# Side-chain preferences of a minibinder against an N-acetyltransferase domain-containing protein

A leucine flanked by acidic residues marks the site considered here, a largely helical surface of an N-acetyltransferase domain-containing protein. Its partner is a 90-residue minibinder.

Target sequence: MSSSAIIPLRQQPQRAEEIAHFLFQEWHQLDNWADPLEVAERLHQRNLPGSVGFTLLALSDSGELSGTASVIEYELSDNPARRYWLGEVFTLAEWRGQGIGSRLVNACIAHARQQGVAELWLYTPDRQALYRRLGWREVEQREVNGEWVSVMVRAL

Starting binder sequence: SNLYDVKDAVLEIMKEDSKKERKKIYHKILELLVENSKSIRPDKMFMLGNIAIAAYKKGKTKEQRQAYHQAFLNVLDITIAENEERLRRQ

Co-folded model of the target and the binder:
């Protein structure tokens, strides 16, 4: 079931501010997302041609943004063996309940695999069951940004 | 859509001497761009977004900020004209 309109942000780079706005609205209480102009800048940088990281968009039939997900180099940087991270996984509220989040995650896996990424890391405070279903396994628990999270890994 | 709200916010920030208050207005400009993005051609939206980011990140002096704000207004005025022409044809 992969005929969805999931595309790289590189194909519509003018959407970076829109994504930044929604990530800010969702996570502005966390330092990394407290400033929407900083979020927008890093989205542009991550998605420059030749960058290893990338961002995917889910678009409705009318071209509206319905969700996003990213692969981020060293989202946590304290272990150099953990290079590539799935992060910024977000489905807009009016589009939830339709499997868009899982489709974005599977698309990130496929795209990263094509780039030769061997494994994909993530951390989550509350979505462990989802990511286990998608092939991740828990490696440790730790505090990130004031939240107790599971750090998980998936072989690609 | 109301692109004049974007223009008003830029004119407001050009008069604002407080860095803290300018930060709030830059956040408002981004929100207004997003709210009006359907009225902005993709190439102009990319330019406006990047100019706003540059003004915010690199506008350390009043002179530098004035240059970025003027560049933003130049692109925005073209965008307003394009939008008004489109509406007249309806």
């Amino acid at each position: 079931m992969s005929s969805s309109a999931i595309i790289p942000l590189r194909q519509q780079p003018q959407r970076a501010e829109e994504i930044a706005h929604f990530l800010f609205q969702e996570w502005h209480q966390l330092d990394n997302w407290a400033d929407p102009l900083e979020v927008a800048e890093r989205l542009h940088q991550r998605n420059l041609p030749g960058s290893v990281g990338f961002t995917l968009l889910a678009l409705s039939d009318s071209g509206e943004l319905s969700g996003t997900a990213s692969v981020i180099e060293y989202e946590l940087s304290d272990n150099p063996a953990r290079r590539y991270w799935l992060g910024e996984v977000f489905t807009l509220a009016e589009w939830r309940g339709q499997g868009i989040g899982s489709r974005l995650v599977n698309a990130c896996i496929a795209h990263a695999r094509q780039q030769g990424v061997a494994e994909l890391w993530l951390y989550t405070p509350d979505r462990q069951a989802l990511y286990r279903r998608l092939g991740w396994r828990e490696v440790e628990q730790r505090e990130v940004n004031g939240e107790w999270v599971s750090v998980m890994v998936r072989a690609l | 859509s109301n692109l004049y709200d974007v223009k008003d916010a830029v004119l407001e920030i050009m008069k604002e001497d407080s860095k803290k208050e300018r930060k709030k207005i830059y956040h408002k400009i981004l929100e207004l761009l997003v709210e009006n993005s359907k009225s902005i051609r993709p190439d102009k939206m990319f330019m406006l977004g990047n100019i706003a980011i540059a003004a915010y990140k690199k506008g350390k002096t009043k002179e530098q900020r004035q240059a970025y704000h003027q560049a933003f207004l130049n692109v925005l005025d073209i965008t307003i004209a394009e939008n008004e022409e489109r509406l007249r044809r309806q």

That leucine, target L37, initially meets Y26 and L30 of the binder's second helix and Y56 of its third. Nothing is measured in the laboratory: structures and outcomes are all computed predictions. Each round compares a variant with the reference, the best design so far.

## 1. V34N

Introducing V34N is predicted to lower binding to the target sharply. In helix 2, the valine rests against target E17, E18 and H21, whereas the variant cannot be placed reliably. A polar amide probably substitutes poorly for this compact nonpolar contact.

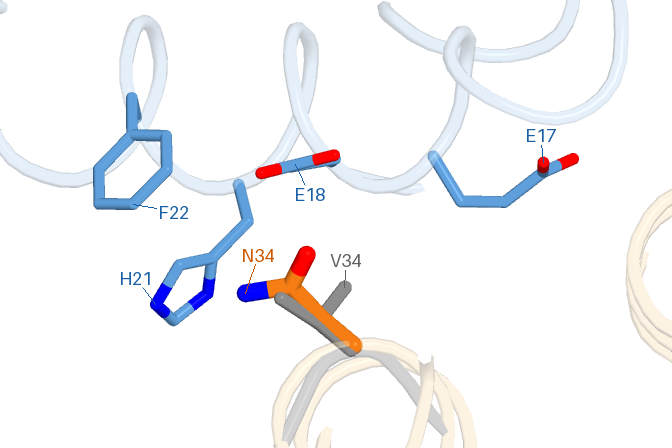
V34N overlaid on the earlier pose, with the old side chain gray, the new one orange, and target E17, E18, H21 and F22 blue. Here and below, any dashes link polar atoms that lie close in one sampled model; only those that persist from model to model count as bonds in the text.

## 2. E31F

Once E31F is introduced, the design becomes a much tighter binder in the prediction. The helix 2 glutamate only grazes target H21, while phenylalanine lies against H21, F24 and P36. These ring-bearing residues plausibly offer an aromatic group a surface that a carboxylate cannot use. This variant becomes the reference.

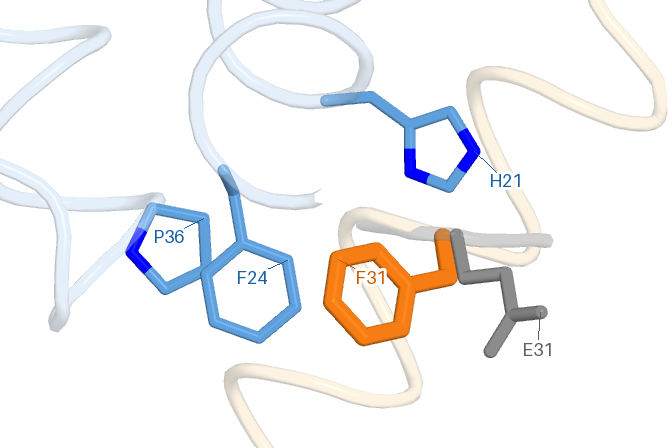
E31F with target H21, F24 and P36.

## 3. L30F

The L30F variant's predicted grip on the target is tighter than before. Phenylalanine keeps the leucine's contacts with target E17, P36 and L37 and adds A20 and H21, apparently filling the space between two target helices more fully. Elsewhere, binder M45 gains target E17, and binder H27 loses its packing against target D35. The replacement is carried forward.

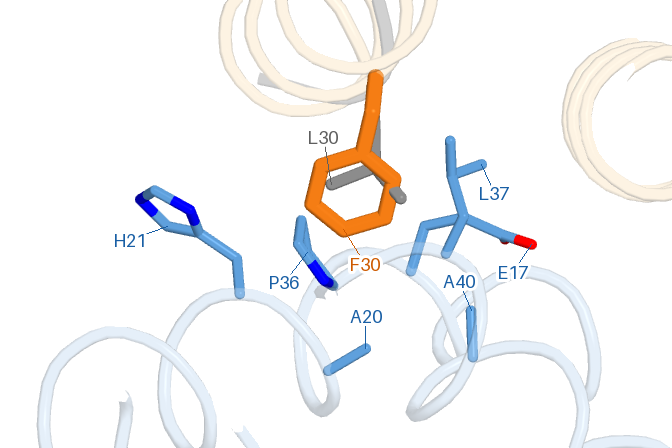
L30F among target E17, A20, H21, P36, L37 and A40.

## 4. F30R

Introducing F30R is expected to lower binding greatly. The ring had bridged the target's A20 and L37 surfaces, and with arginine no dependable arrangement emerges. Even with target E17 nearby, burying a charge here is probably too costly.

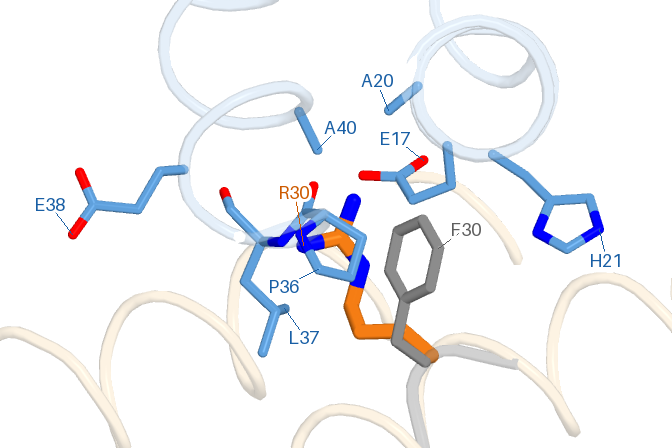
F30R overlaid on the earlier pose, near target E17, A20, H21, P36 and L37.

## 5. V34K/K38H/K57H

Once V34K/K38H/K57H is introduced, modelled binding becomes far weaker. In the reference, V34 contacts target E17 and H21, loop residue K38 brushes target E64, and K57 in helix 3 forms salt bridges with target E38 and E41. The variant's position on the target is uncertain. Losing either the valine or the salt bridges could be responsible.

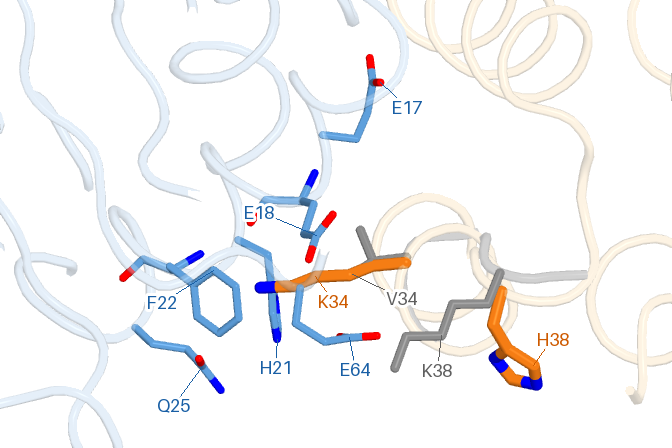
V34K and K38H overlaid on the earlier pose, near target E17, E18, H21 and E64.

## 6. F30I/I53V/K57H

The F30I/I53V/K57H variant's computed grip is far looser than before. I30 retains only target E17 and L37, and neighbouring binder F31 loses target F24 and P36. V53 trades target A40 for H44, while H57 gives up the salt bridges and hydrogen-bonds to the target's L37 backbone. Reduced packing and lost charge pairing may both contribute.

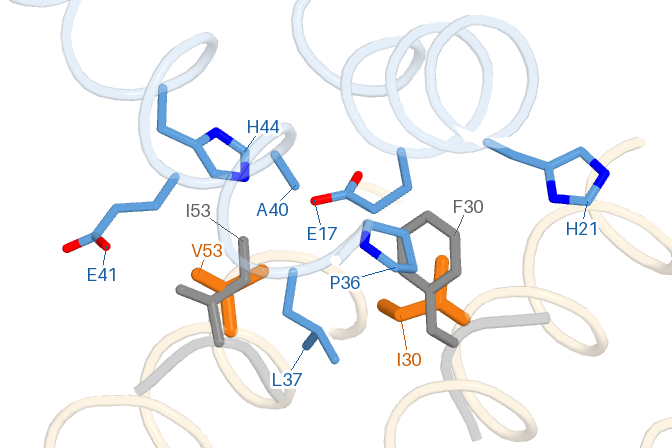
F30I and I53V with target E17, L37, A40, E41 and H44.

## 7. H27T/P42D/F46L

Introducing H27T/P42D/F46L is predicted to leave binding essentially intact. T27 loses the histidine's hydrogen bond to target D35. In helix 3, D42 adds a hydrogen bond to target Q14, and L46 keeps target P13 and Q14 but releases H44. These changes may be individually small or may cancel. The reference is unchanged.

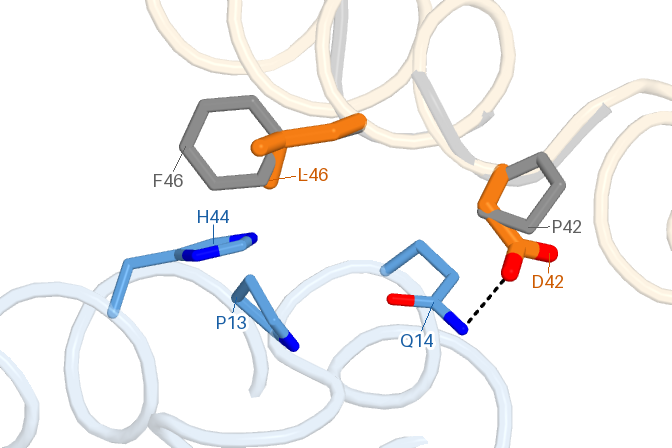
F46L and P42D with target P13, Q14 and H44.

## 8. F31I

Once F31I is introduced, the design is expected to be a weaker binder. Isoleucine scarcely reaches target H21 and loses F24 and P36. Hydrophobicity alone thus seems insufficient at this position, where the ring supplies both reach and a flat face.

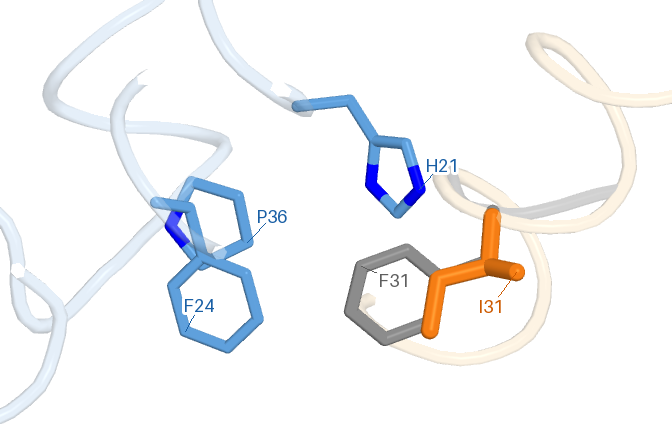
F31I with target H21, F24 and P36.

## 9. M45H

The M45H variant's modelled grip is looser than before. Methionine extends from helix 3 along target Q14 and E17, both of which histidine merely skims. A flexible chain probably follows this surface better than a rigid, polar ring.

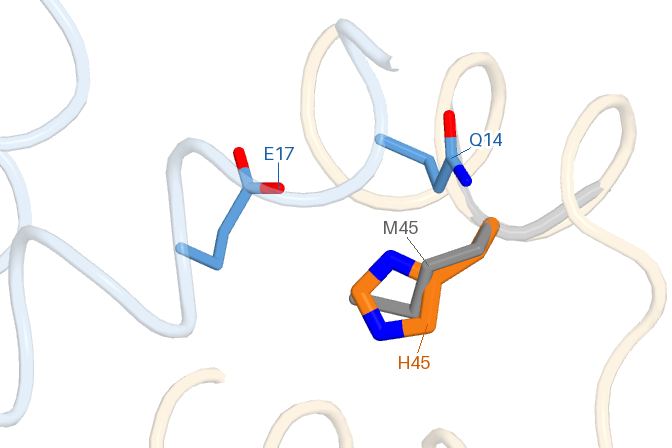
M45H beside target Q14 and E17.

## 10. F46L/N50L/A52L

Introducing F46L/N50L/A52L is predicted to raise binding to the target. Along helix 3, L46 keeps target P13 and Q14 but loses H44, which L50 contacts as the asparagine did. L52 reaches target L37, where alanine had no stable partner. Since F46L also appears in the neutral round 7, added nonpolar surface at 50 or 52 is a plausible cause, although no replacement is isolated. All three enter the reference.

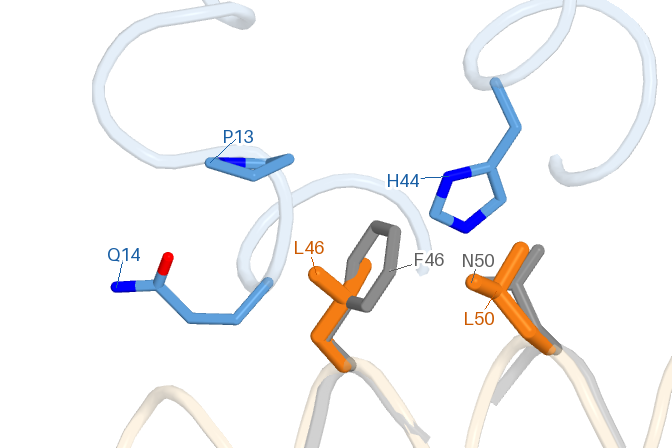
F46L and N50L with target P13, Q14 and H44.

## 11. K38D

Once K38D is introduced, predicted binding is neither appreciably tighter nor weaker. The loop lysine only brushes target E64, and aspartate makes no lasting contact. The pair seems too loosely associated for charge reversal to matter, and the reference keeps lysine.

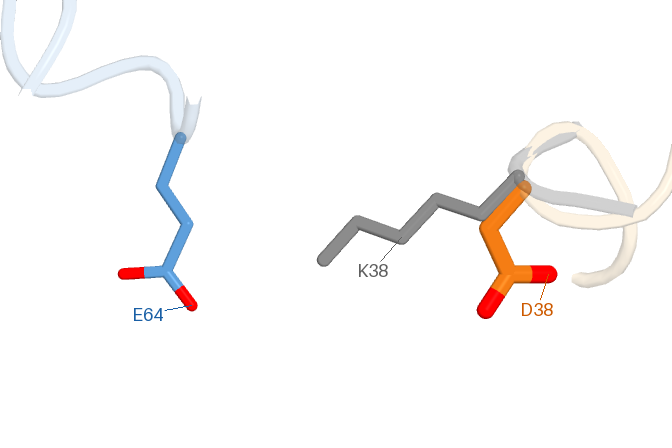
K38D near target E64.

## 12. Y26M

The Y26M variant's computed grip is about as tight as before. In helix 2, methionine settles against target L37, which the tyrosine now hardly reaches, but binder F30 loses target A20. The gain and loss may offset each other, and the replacement is not retained.

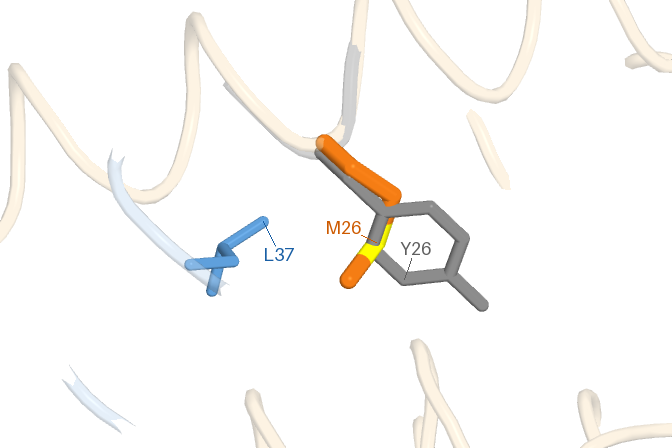
Y26M beside target L37.

## 13. F31I/M45N/G49Y

Introducing F31I/M45N/G49Y is expected to lower binding severely. I31 again loses target F24 and P36, and N45 exchanges methionine's packing for a hydrogen bond to target E17. Y49 meets target A16, E17 and A40 and hydrogen-bonds to the A40 backbone, while binder K57 loses its salt bridge to target E41. F31I is unfavorable alone; the shorter residue at 45, or bulk in place of the helix 3 glycine, may add to the cost.

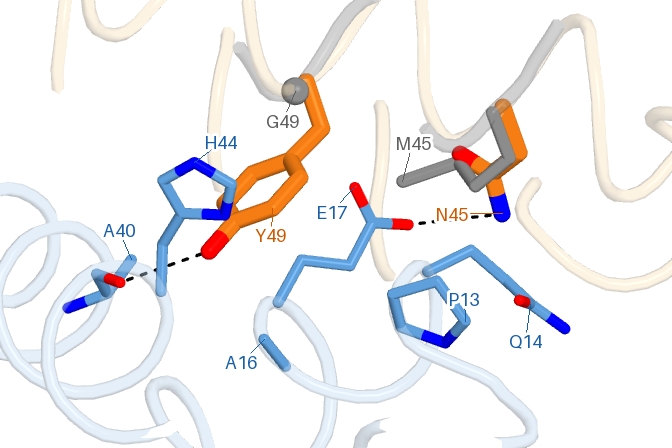
G49Y and M45N with target Q14, A16, E17 and A40.

## 14. F30L/Y56W/K57E

Once F30L/Y56W/K57E is introduced, the design becomes a weaker binder in the prediction. L30 holds only target P36 and L37, and binder F31 loses target F24 and P36. W56 preserves the hydrogen bond to target D35 and adds contact with E38, but E57 replaces the salt bridges with a negative charge near target E41. Poorer packing and repulsion are both plausible causes.

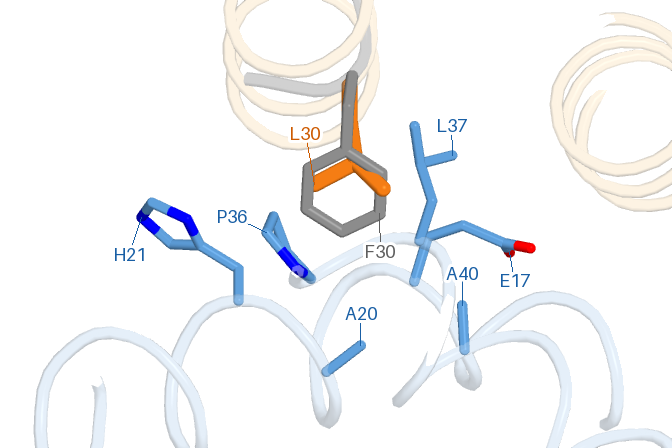
F30L among target E17, A20, H21, P36, L37 and A40.

## 15. R41L

The R41L variant's predicted grip is essentially no tighter or looser than before. Neither side chain at this loop position engages the target consistently, which likely explains the indifference. Arginine stays.

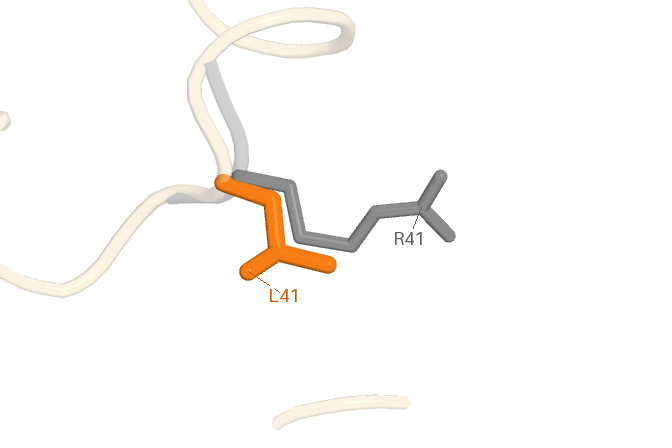
R41L, with no target residue near enough to draw.

## 16. K23H

Introducing K23H is expected to leave binding about the same. The helix 2 lysine makes only glancing contact with target D35, so histidine seems to forfeit little by losing it. The reference stands.

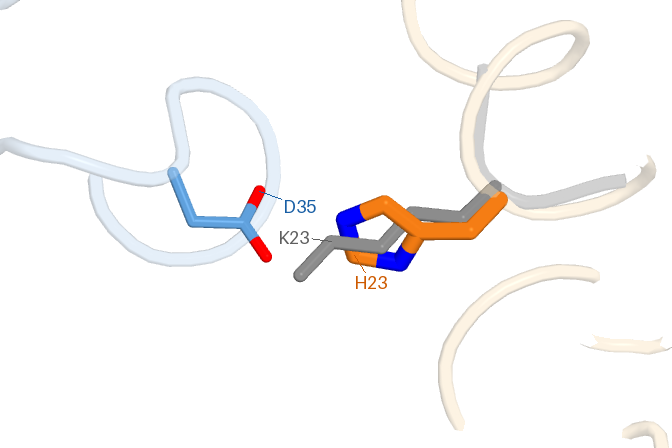
K23H near target D35.

## 17. E35D

Once E35D is introduced, modelled binding is neither noticeably tighter nor weaker. This position in the binder's helix 2 has no persistent target partner before or after, and shortening the side chain preserves its charge. The replacement is not carried forward.

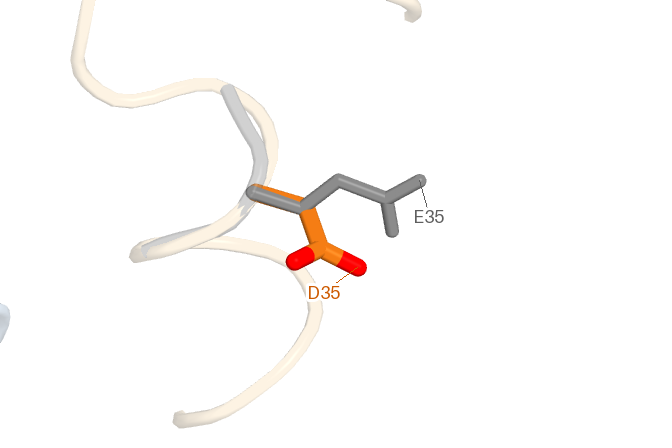
Binder replacement E35D, with no target residue near enough to draw.

## The resulting interface

The best design is that of round 10, which carries L30F/E31F/F46L/N50L/A52L. It has a confidently modelled interface and is predicted to bind far better than the start.

Final binder sequence: SNLYDVKDAVLEIMKEDSKKERKKIYHKIFFLLVENSKSIRPDKMLMLGLILIAAYKKGKTKEQRQAYHQAFLNVLDITIAENEERLRRQ

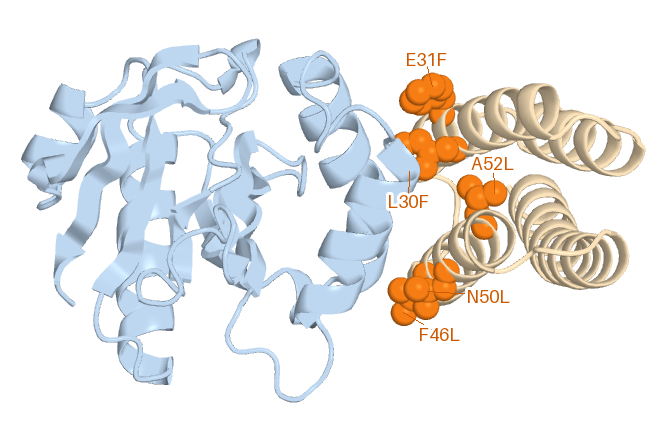
The final complex, with the target pale blue, the binder pale orange, and side chains that differ from the start as orange spheres.

On binder helix 2, the predictions favor adjacent aromatic rings: F30 between target A20, H21, P36 and L37, and F31 against target H21, F24 and P36. A compact nonpolar V34 completes this patch.

On helix 3, they favor flexible M45 along target Q14 and E17 and, as a group, leucines at 46, 50 and 52. The preferred design also keeps I53 against target A40 and E41, an aromatic hydrogen-bond donor at 56 facing target D35, and positive K57 beside target E38 and E41, although the evidence for these comes from combined replacements.

Binder positions 23, 26, 35, 38 and 41 tolerate the changes tried. The predictions disfavor arginine or leucine at 30, glutamate or isoleucine at 31, asparagine at 34, histidine at 45 and, less certainly, loss of the positive charge at 57. Despite its many acidic residues, this site appears chiefly to reward well-fitted nonpolar side chains.